# An antibody Fv against ribosomal protein uL30

The target was uL30, a protein of the large ribosomal subunit. Its site combined helical surfaces with neighbouring strands and loops, offering both nonpolar patches and basic side chains.

Target sequence: MTEDAVARPIRATWRKSAIGYSEDMKATVASLGFRKLNQTRDLPDTPAVRGMLKKVDFLVAVDGEPWQPPTRSRYKIPRTRSKKKHTRGR

Starting Fv: VH: EVQLVESGGGLVQPGGSLRLSCAASGFDISDDYIHWVRQAPGKGLEWVASILENFGLTSYADSVKGRFTISADTSKNTAYLQMNSLRAEDTAVYYCARIDIPYISHPFDYWGQGTLVTVSS VL: DIQMTQSPSSLSASVGDRVTITCRASQSIIFGVAWYQQKPGKAPKLLIYSDTTLQSGVPSRFSGSRSGTDFTLTISSLQPEDFATYYCQQADISGGLWITFGQGTKVEIK

Here is the predicted structure of the unmutated complex.
């Protein structure tokens, strides 16, 4: 263990409302500890936290990184989403 | 200063109903997840339900879905667990718990002392 | 549904022994695992969160680790006050919030 074993925090800000997004996306924002829009938080730099931040990168901005709006396909239910109701299901 | 106090436990017949309360102090319950976790006598911990009022999020374990309803009254800073169609296997100590570590997913950092629910003929 | 399989179900050890308790998740988890200590008649107490982070006030003889889907709580030098039952806990958010505890490990002091 080294002196730099203390994780350097990731500073992130909740920029866009999760209204209209899946409950999974809402729960991810909530699990990162955001409670109010424009709240800034210092988060541990772990693979799990990085994964959550990537999952909601269209809602949450990370300081020192360009805020990356989502691609259209990330949040649209594709036409093959009928698979979710008819073939794929969830 | 953070405190959670459960109440409303007791003896109830199978098929009956009971409402548990979790009175919170030291924080606003609408700001954090509030959970119910139960423990049957001599058994392990079982998550029951969760609410995050400000996000409109509720979740239930399969074992209670359709029978139990979690809710909050923010004016009283109190969460509730409405338990209907009770069964013998619902007999347990019921704890309410809060998460205080927002960047750490779902650790239960404050627990009440529990309230006993006994479902028996 | 993610299942947490905890082992052993019980163990006996002497003061000063190194004790290791393992949980295995049935699939990858995004959130870290938490570890709880519960003494008879008391509510559980948080020891470790995010796999490895000690909660404030927890003695440094407790440590946590992760290897893939295997999670470990270690007590480096068991003390008499460590007689308790220990639980791991995970949370999953795919399809909504879902929380699972391991079955528990009872640690008895010889």
């Amino acid at each position: 263990m080294t002196e730099d074993a203390v994780a350097r925090p990731i500073r992130a800000t909740w920029r866009k409302s999760a209204i209209g997004y899946s409950e999974d996306m809402k729960a991810t924002v909530a699990s990162l500890g955001f409670r109010k829009l424009n709240q800034t938080r210092d988060l541990p730099d772990t693979p799990a936290v990085r994964g959550m931040l990537k999952k909601v990168d269209f809602l949450v901005a990370v300081d020192g990184e360009p805020w990356q709006p989502p691609t259209r396909s990330r949040y649209k239910i594709p036409r093959t989403r009928s698979k979710k109701k008819h073939t794929r299901g969830r | 200063e953070v405190q959670l106090v459960e109440s409303g436990g007791g003896l109830v017949q199978p098929g009956g109903s009971l409402r548990l309360s979790c009175a919170a102090s030291g924080f606003d319950i609408s700001d954090d997840y509030i959970h119910w976790v139960r423990q049957a006598p001599g058994k392990g911990l079982e998550w029951v339900a969760s609410i995050l009022e400000n996000f409109g999020l509720t979740s239930y374990a399969d074992s209670v879905k359709g029978r139990f309803t979690i809710s909050a009254d923010t004016s009283k800073n109190t969460a509730y667990l409405q338990m209907n169609s009770l069964r013998a296997e619902d007999t347990a100590v019921y704890y309410c718990a809060r998460i205080d570590i927002p960047y750490i997913s779902h650790p239960f950092d404050y627990w009440g002392q529990g309230t006993l629910v006994t479902v028996s003929s | 549904d993610i299942q947490m399989t905890q082992s052993p179900s019980s163990l006996s050890a002497s003061v000063g022994d190194r004790v290791t308790i393992t949980c295995r998740a049935s699939q990858s988890i995004i959130f870290g695992v938490a570890w709880y200590q519960q003494k008879p008649g008391k509510a559980p107490k948080l020891l470790i969160y995010s796999d490895t982070t000690l909660q404030s006030g927890v003695p440094s003889r407790f440590s946590g680790s992760r290897s893939g889907t295997d999670f470990t709580l270690t007590i480096s030098s068991l003390q008499p006050e460590d007689f308790a039952t220990y639980y791991c806990q995970q949370a999953d958010i795919s399809g909504g919030l879902w929380i699972t505890f391991g079955q528990g490990t009872k640690v008895e002091i010889k």

Every structure and binding outcome here came from prediction, and none was measured. Heavy- and light-chain residues carry the prefixes H: and L:, while target residues have none. Numbering is sequential along each chain rather than following an antibody scheme. Each round was compared with the parent sequence, the best design up to that point.

## CDR-H2 and CDR-H3 along the helix and loop

The first round changed H:Phe55 to Trp in CDR-H2, where the phenyl ring had rested against Trp14, Val29, Ala30 and Arg35. The mutation lowered predicted affinity. No reliable binding mode emerged, suggesting that the larger indole fitted this largely nonpolar patch poorly.

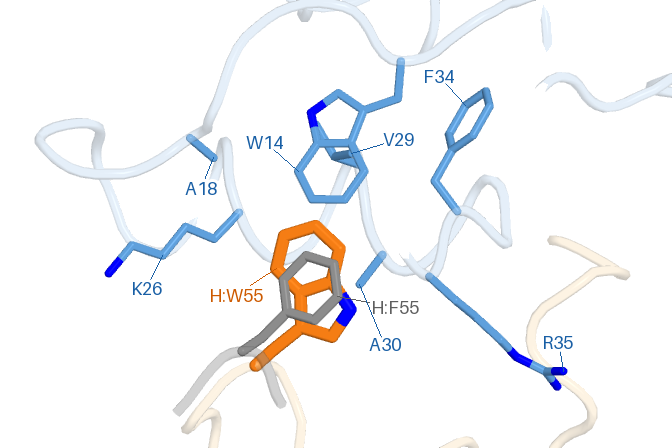
H:Phe55 to Trp, with the old side chain gray, the new one orange, and target residues including Trp14, Val29, Ala30 and Arg35 blue. Throughout, dashed lines are the polar contacts of just the one model drawn; the text follows the consensus of the predictions, so the two can differ.

Next came H:Pro102 to Leu in CDR-H3, at a proline that had packed against Gly33. This variant was a stronger predicted binder and became the parent sequence. Leucine lay against Arg35, and its backbone hydrogen-bonded to Arg41. The Fv shifted: H:Asp100 gained a salt bridge to Arg35, H:Asp31 met the same arginine and H:Ile101 reached Gly33, while H:Leu52 left Arg35. Removing proline frees a backbone NH and relaxes a conformational restraint, which may have let the loop settle against the target.

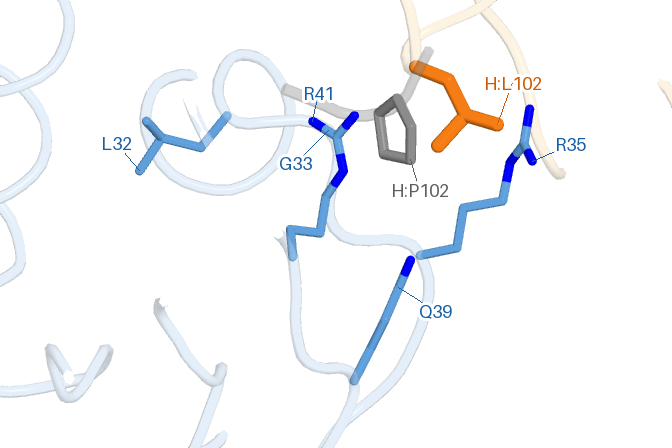
H:Pro102 to Leu beside Gly33, Arg35 and Arg41.

Further along CDR-H3, H:His106 to Tyr replaced a ring that had leaned on Ser31. The effect on predicted binding was strongly detrimental. The variant could not be placed with confidence, perhaps because tyrosine did not reproduce histidine's compact fit against the helix.

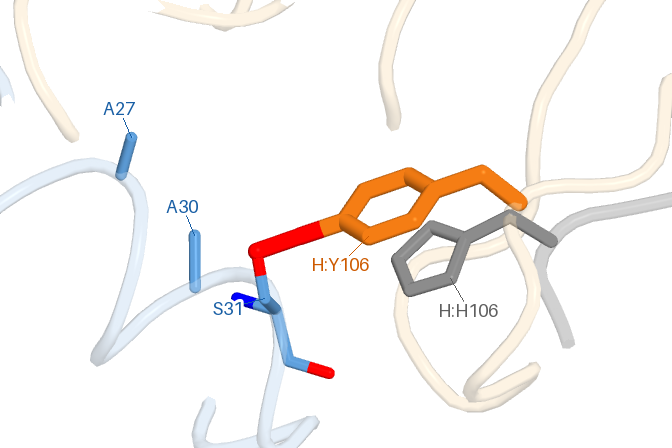
H:His106 to Tyr near Ala27, Ala30 and Ser31.

The adjacent mutation, H:Ser105 to Lys, involved a serine with no lasting target contact. Where it was made, predicted affinity slipped, and the binding geometry became uncertain. No lost contact explained this, although added positive charge may have been unwelcome near a basic target.

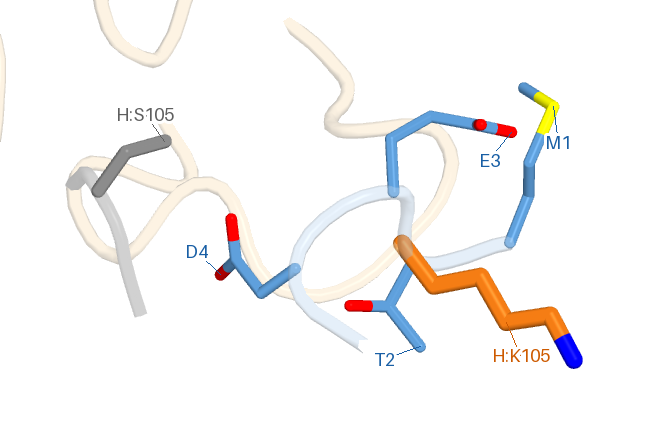
H:Ser105 to Lys, laid onto the parent's pose, near the target's Met1 through Asp4.

H:Ile101 to Thr altered a side chain that had packed against Gly33 and Arg35. It reduced modelled affinity and left no dependable pose. Threonine keeps isoleucine's branching but is smaller and polar, so the position probably needed more hydrocarbon surface.

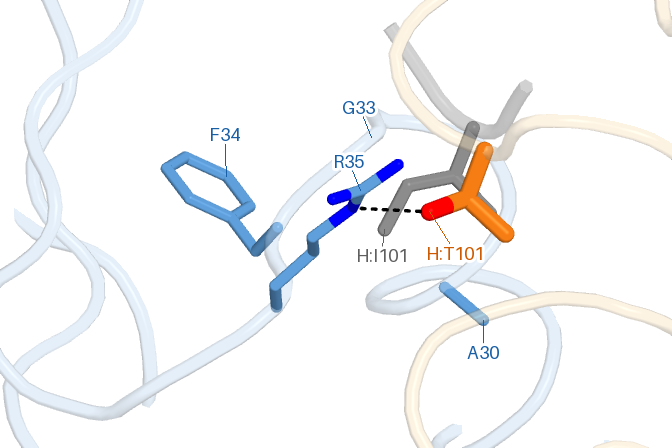
H:Ile101 to Thr beside Gly33, Phe34 and Arg35.

## The heavy-chain loops and the light-chain flank

One round combined H:Tyr103 to Arg with L:Asp92 to Glu. The tyrosine had made no steady contact, whereas the CDR-L3 aspartate had formed a salt bridge with Arg88. The variant was predicted to bind about as well as the parent sequence, which was retained. Neither new side chain engaged the target consistently, though L:Ile93 gained contact with Ala27. The Arg88 bridge thus seemed dispensable, unless the other changes offset its loss.

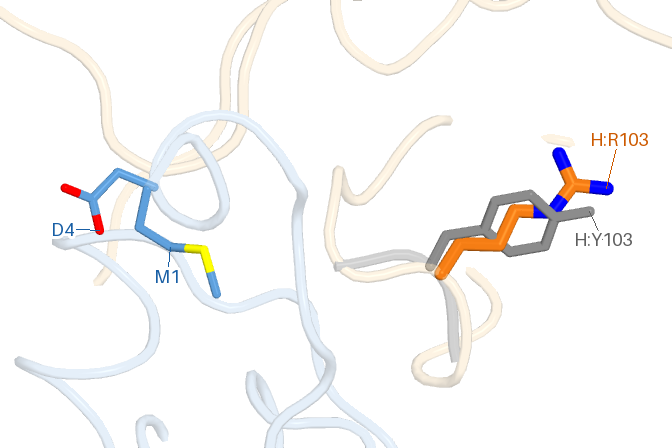
H:Tyr103 to Arg near the target's Met1 and Asp4.

H:Ile101 to Leu returned to the isoleucine lying on Gly33 and Arg35. Its effect on computed binding was essentially neutral, and it was not carried forward. Leucine kept the Gly33 contact, but both it and H:Leu102 lost their packing on Arg35. Given the threonine result, aliphatic bulk appeared to matter more than exact branching.

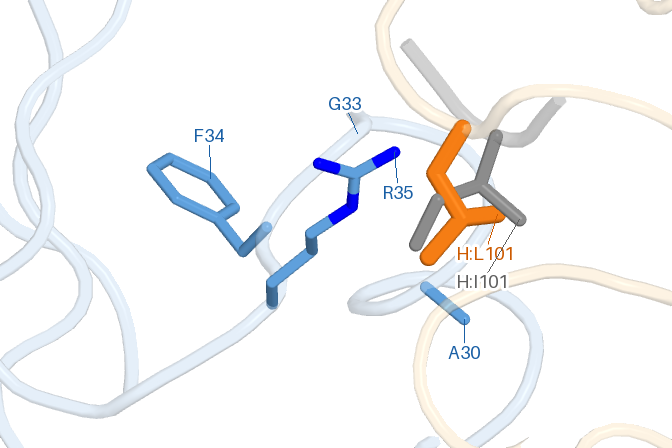
H:Ile101 to Leu beside Ala30, Gly33 and Arg35.

In CDR-H2, H:Leu52 to Ser shortened a residue that only grazed Ala30. With this mutation, predicted affinity fell sharply, and no convincing complex formed. So faint a contact could hardly account for the loss; the leucine may have supported the surrounding loops.

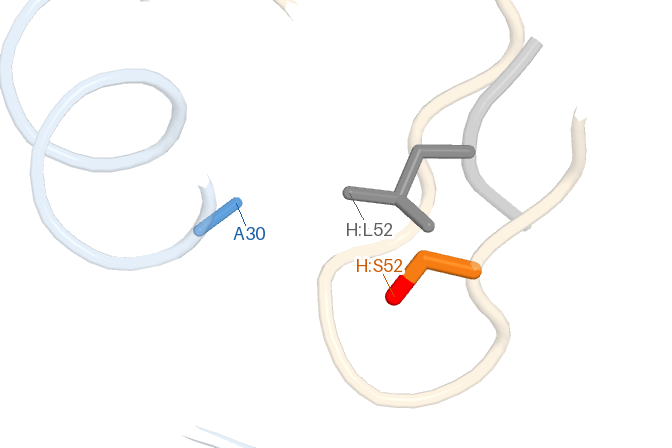
H:Leu52 to Ser near Ala30.

L:Phe31 to Ile was then paired with L:Tyr49 to Phe. The CDR-L1 phenylalanine had packed on Met52, while the framework tyrosine had no regular target contact. Together they lowered predicted affinity. The Fv moved, L:Ile31 merely brushed Ala48, and L:Phe49 stayed unengaged. Loss of the ring against methionine, commonly a favorable pairing, was a plausible cause, but neither mutation was tested alone.

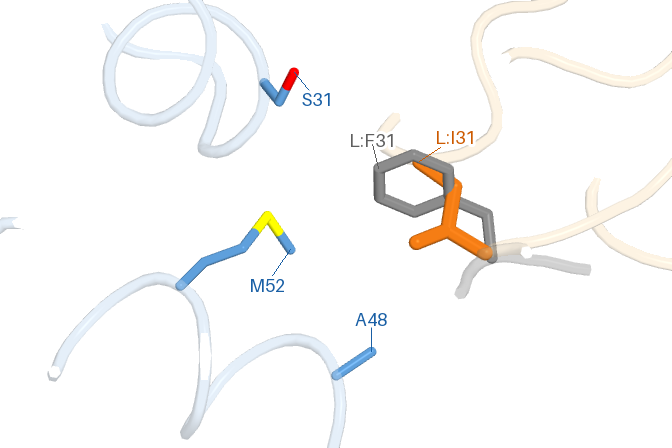
L:Phe31 to Ile near Ser31, Ala48 and Met52.

## CDR-H3 around Arg35

H:Asp100 to Ala removed a carboxylate that had formed a salt bridge with Arg35. The variant was a far weaker predicted binder than the parent sequence. Its position on the target was unresolved, consistent with this charge pair anchoring the loop.

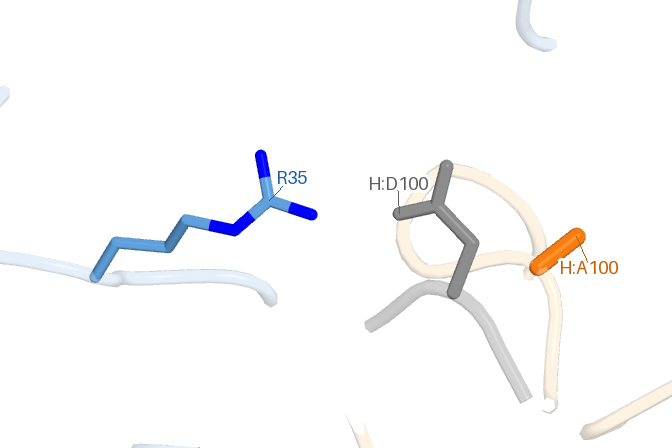
H:Asp100 to Ala, laid onto the parent's pose, beside Arg35.

H:Leu102 to Glu replaced the leucine that had packed on Arg35 and bonded through its backbone to Arg41. The effect on predicted binding was favorable, and this became the parent sequence. Glutamate kept the backbone bond, packed against both arginines and added a salt bridge to Arg35. H:Asp31 meanwhile traded its packing on Arg35 for a backbone hydrogen bond. Glutamate probably suited the position because its methylenes could still pack while its carboxylate complemented the positive charge.

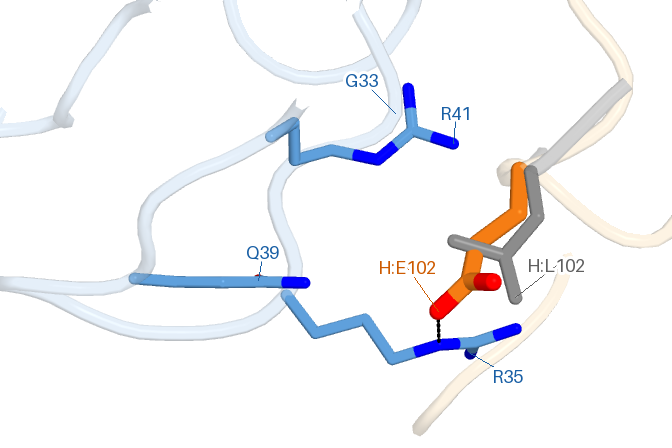
H:Leu102 to Glu beside Arg35, Gln39 and Arg41.

In this background, H:Ile101 to Tyr put an aromatic ring where isoleucine had contacted Gly33 and Arg35. Here modelled affinity dropped steeply, and no trustworthy arrangement was found. With threonine disfavored and leucine tolerated earlier, the position seemed to require a medium-sized, nonpolar side chain.

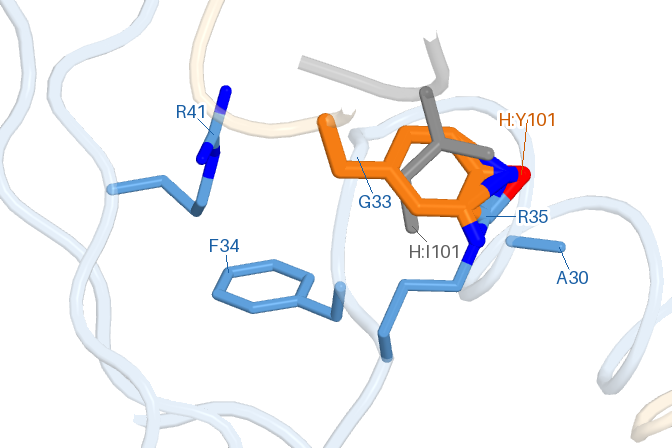
H:Ile101 to Tyr beside Gly33, Arg35 and Arg41.

## The Ser31 side and the base of CDR-H3

In CDR-H1, H:Tyr33 to His changed a residue that lightly touched Ala30 and Ser31. The mutation greatly lowered predicted affinity, leaving the pose in doubt. Those marginal contacts explained little, and the tyrosine may instead have braced neighbouring loops.

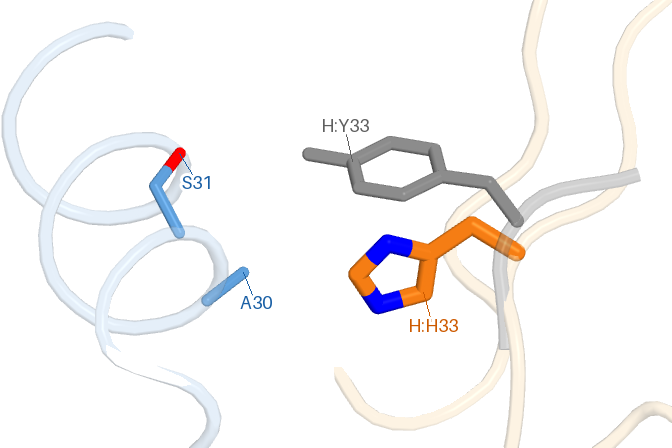
H:Tyr33 to His near Ala30 and Ser31.

H:Ile104 to Leu came together with L:Ile93 to Asn. The heavy-chain isoleucine had packed against Leu32 and Pro44, and the light-chain one against Ser31. This variant was predicted to bind more strongly and became the parent sequence. H:Leu104 kept both partners, while L:Asn93 only skimmed Ser31. The Fv shifted, H:Ile101 reached Ala30, and H:Glu102 gained a hydrogen bond to Gln39 and a salt bridge to Arg41. Better seating of CDR-H3 was the likely benefit, though it could not be assigned to either mutation.

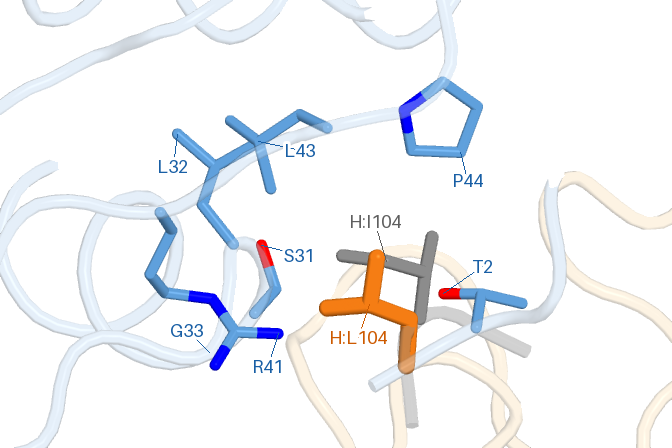
H:Ile104 to Leu beside Leu32, Leu43 and Pro44.

H:His106 to Gln revisited the histidine, by then only just in contact with Ser31. Its effect on predicted binding was detrimental. Glutamine touched Ser31 just as lightly, but H:Glu102 lost its packing and salt bridge with Arg41. Since tyrosine had also been disfavored, histidine's particular shape and polarity may have helped hold CDR-H3 in position.

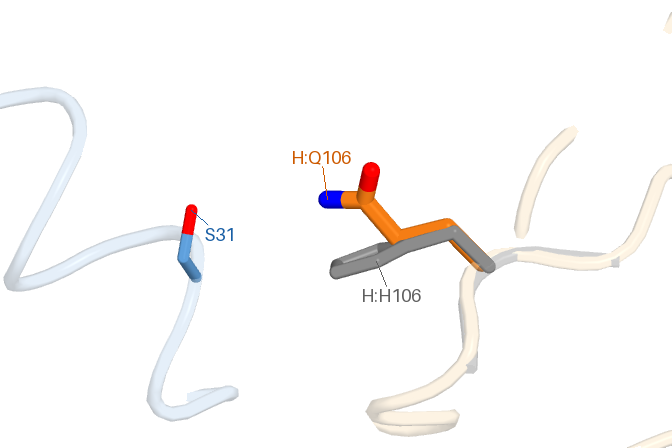
H:His106 to Gln near Ser31.

At the base of CDR-H3, H:Phe108 to Leu replaced a ring with no persistent target contact. With this change, predicted affinity declined. Leucine likewise stayed off the target, but the Fv shifted and H:Ile101 lost Ala30. The phenylalanine probably supported the loop from within the antibody.

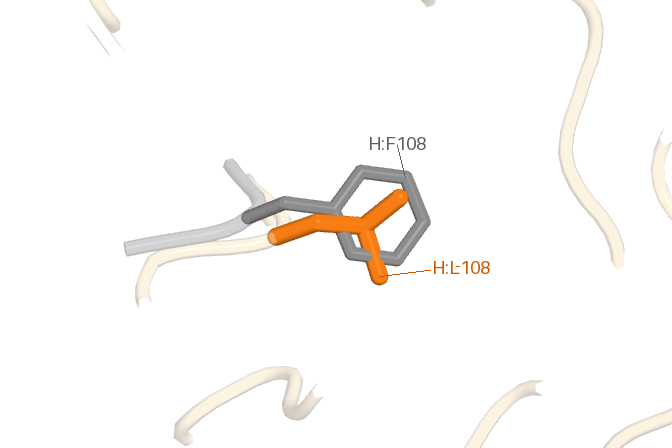
H:Phe108 to Leu, with no target residue close enough to be drawn.

## The assembled interface

The best design carried H:Pro102 to Glu (by way of Leu), H:Ile104 to Leu and L:Ile93 to Asn. It was predicted to bind far better than the starting Fv, although confidence in its modelled interface was only moderate.

Final Fv: VH: EVQLVESGGGLVQPGGSLRLSCAASGFDISDDYIHWVRQAPGKGLEWVASILENFGLTSYADSVKGRFTISADTSKNTAYLQMNSLRAEDTAVYYCARIDIEYLSHPFDYWGQGTLVTVSS VL: DIQMTQSPSSLSASVGDRVTITCRASQSIIFGVAWYQQKPGKAPKLLIYSDTTLQSGVPSRFSGSRSGTDFTLTISSLQPEDFATYYCQQADNSGGLWITFGQGTKVEIK

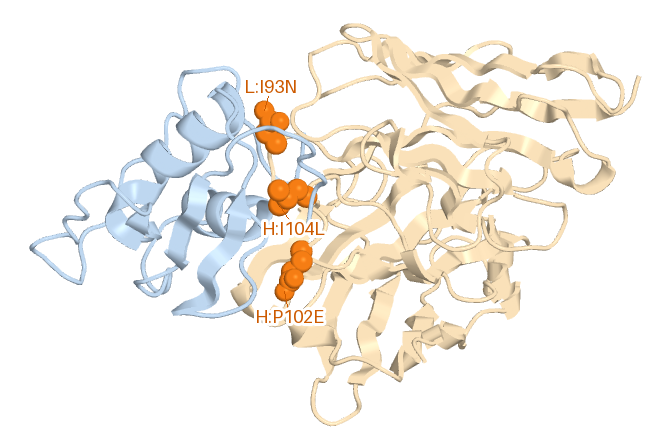
The final complex, with the target pale blue, the binder pale orange and the side chains that differ from the start as orange spheres.

## What the target wants from a binder

The predictions favored carboxylates around the target's arginines. H:Asp32, H:Asp100 and H:Glu102 formed salt bridges with Arg35, and H:Asp31 packed against it. H:Glu102 also reached Arg41 and Gln39, and outperformed leucine, which had outperformed proline.

Around these charges, the models favored nonpolar side chains of fitting size. H:Phe55 covered Trp14, Lys26, Val29 and Ala30, with H:Leu57 alongside on Glu23, Lys26 and Ala27. H:Ile101 lay on Ala30 and Arg35, and H:Leu104 on Leu32 and Pro44. On the light chain, L:Ile30 met Ala48 and L:Phe31 covered Val49 and Met52.

The predictions argued against removing the charge of H:Asp100, enlarging H:Phe55, making H:Ile101 polar or aromatic, or replacing H:Ser105 with lysine. They also favored keeping H:Tyr33, H:Leu52, H:His106 and H:Phe108, which touched the target little or not at all but may have shaped the loops that did.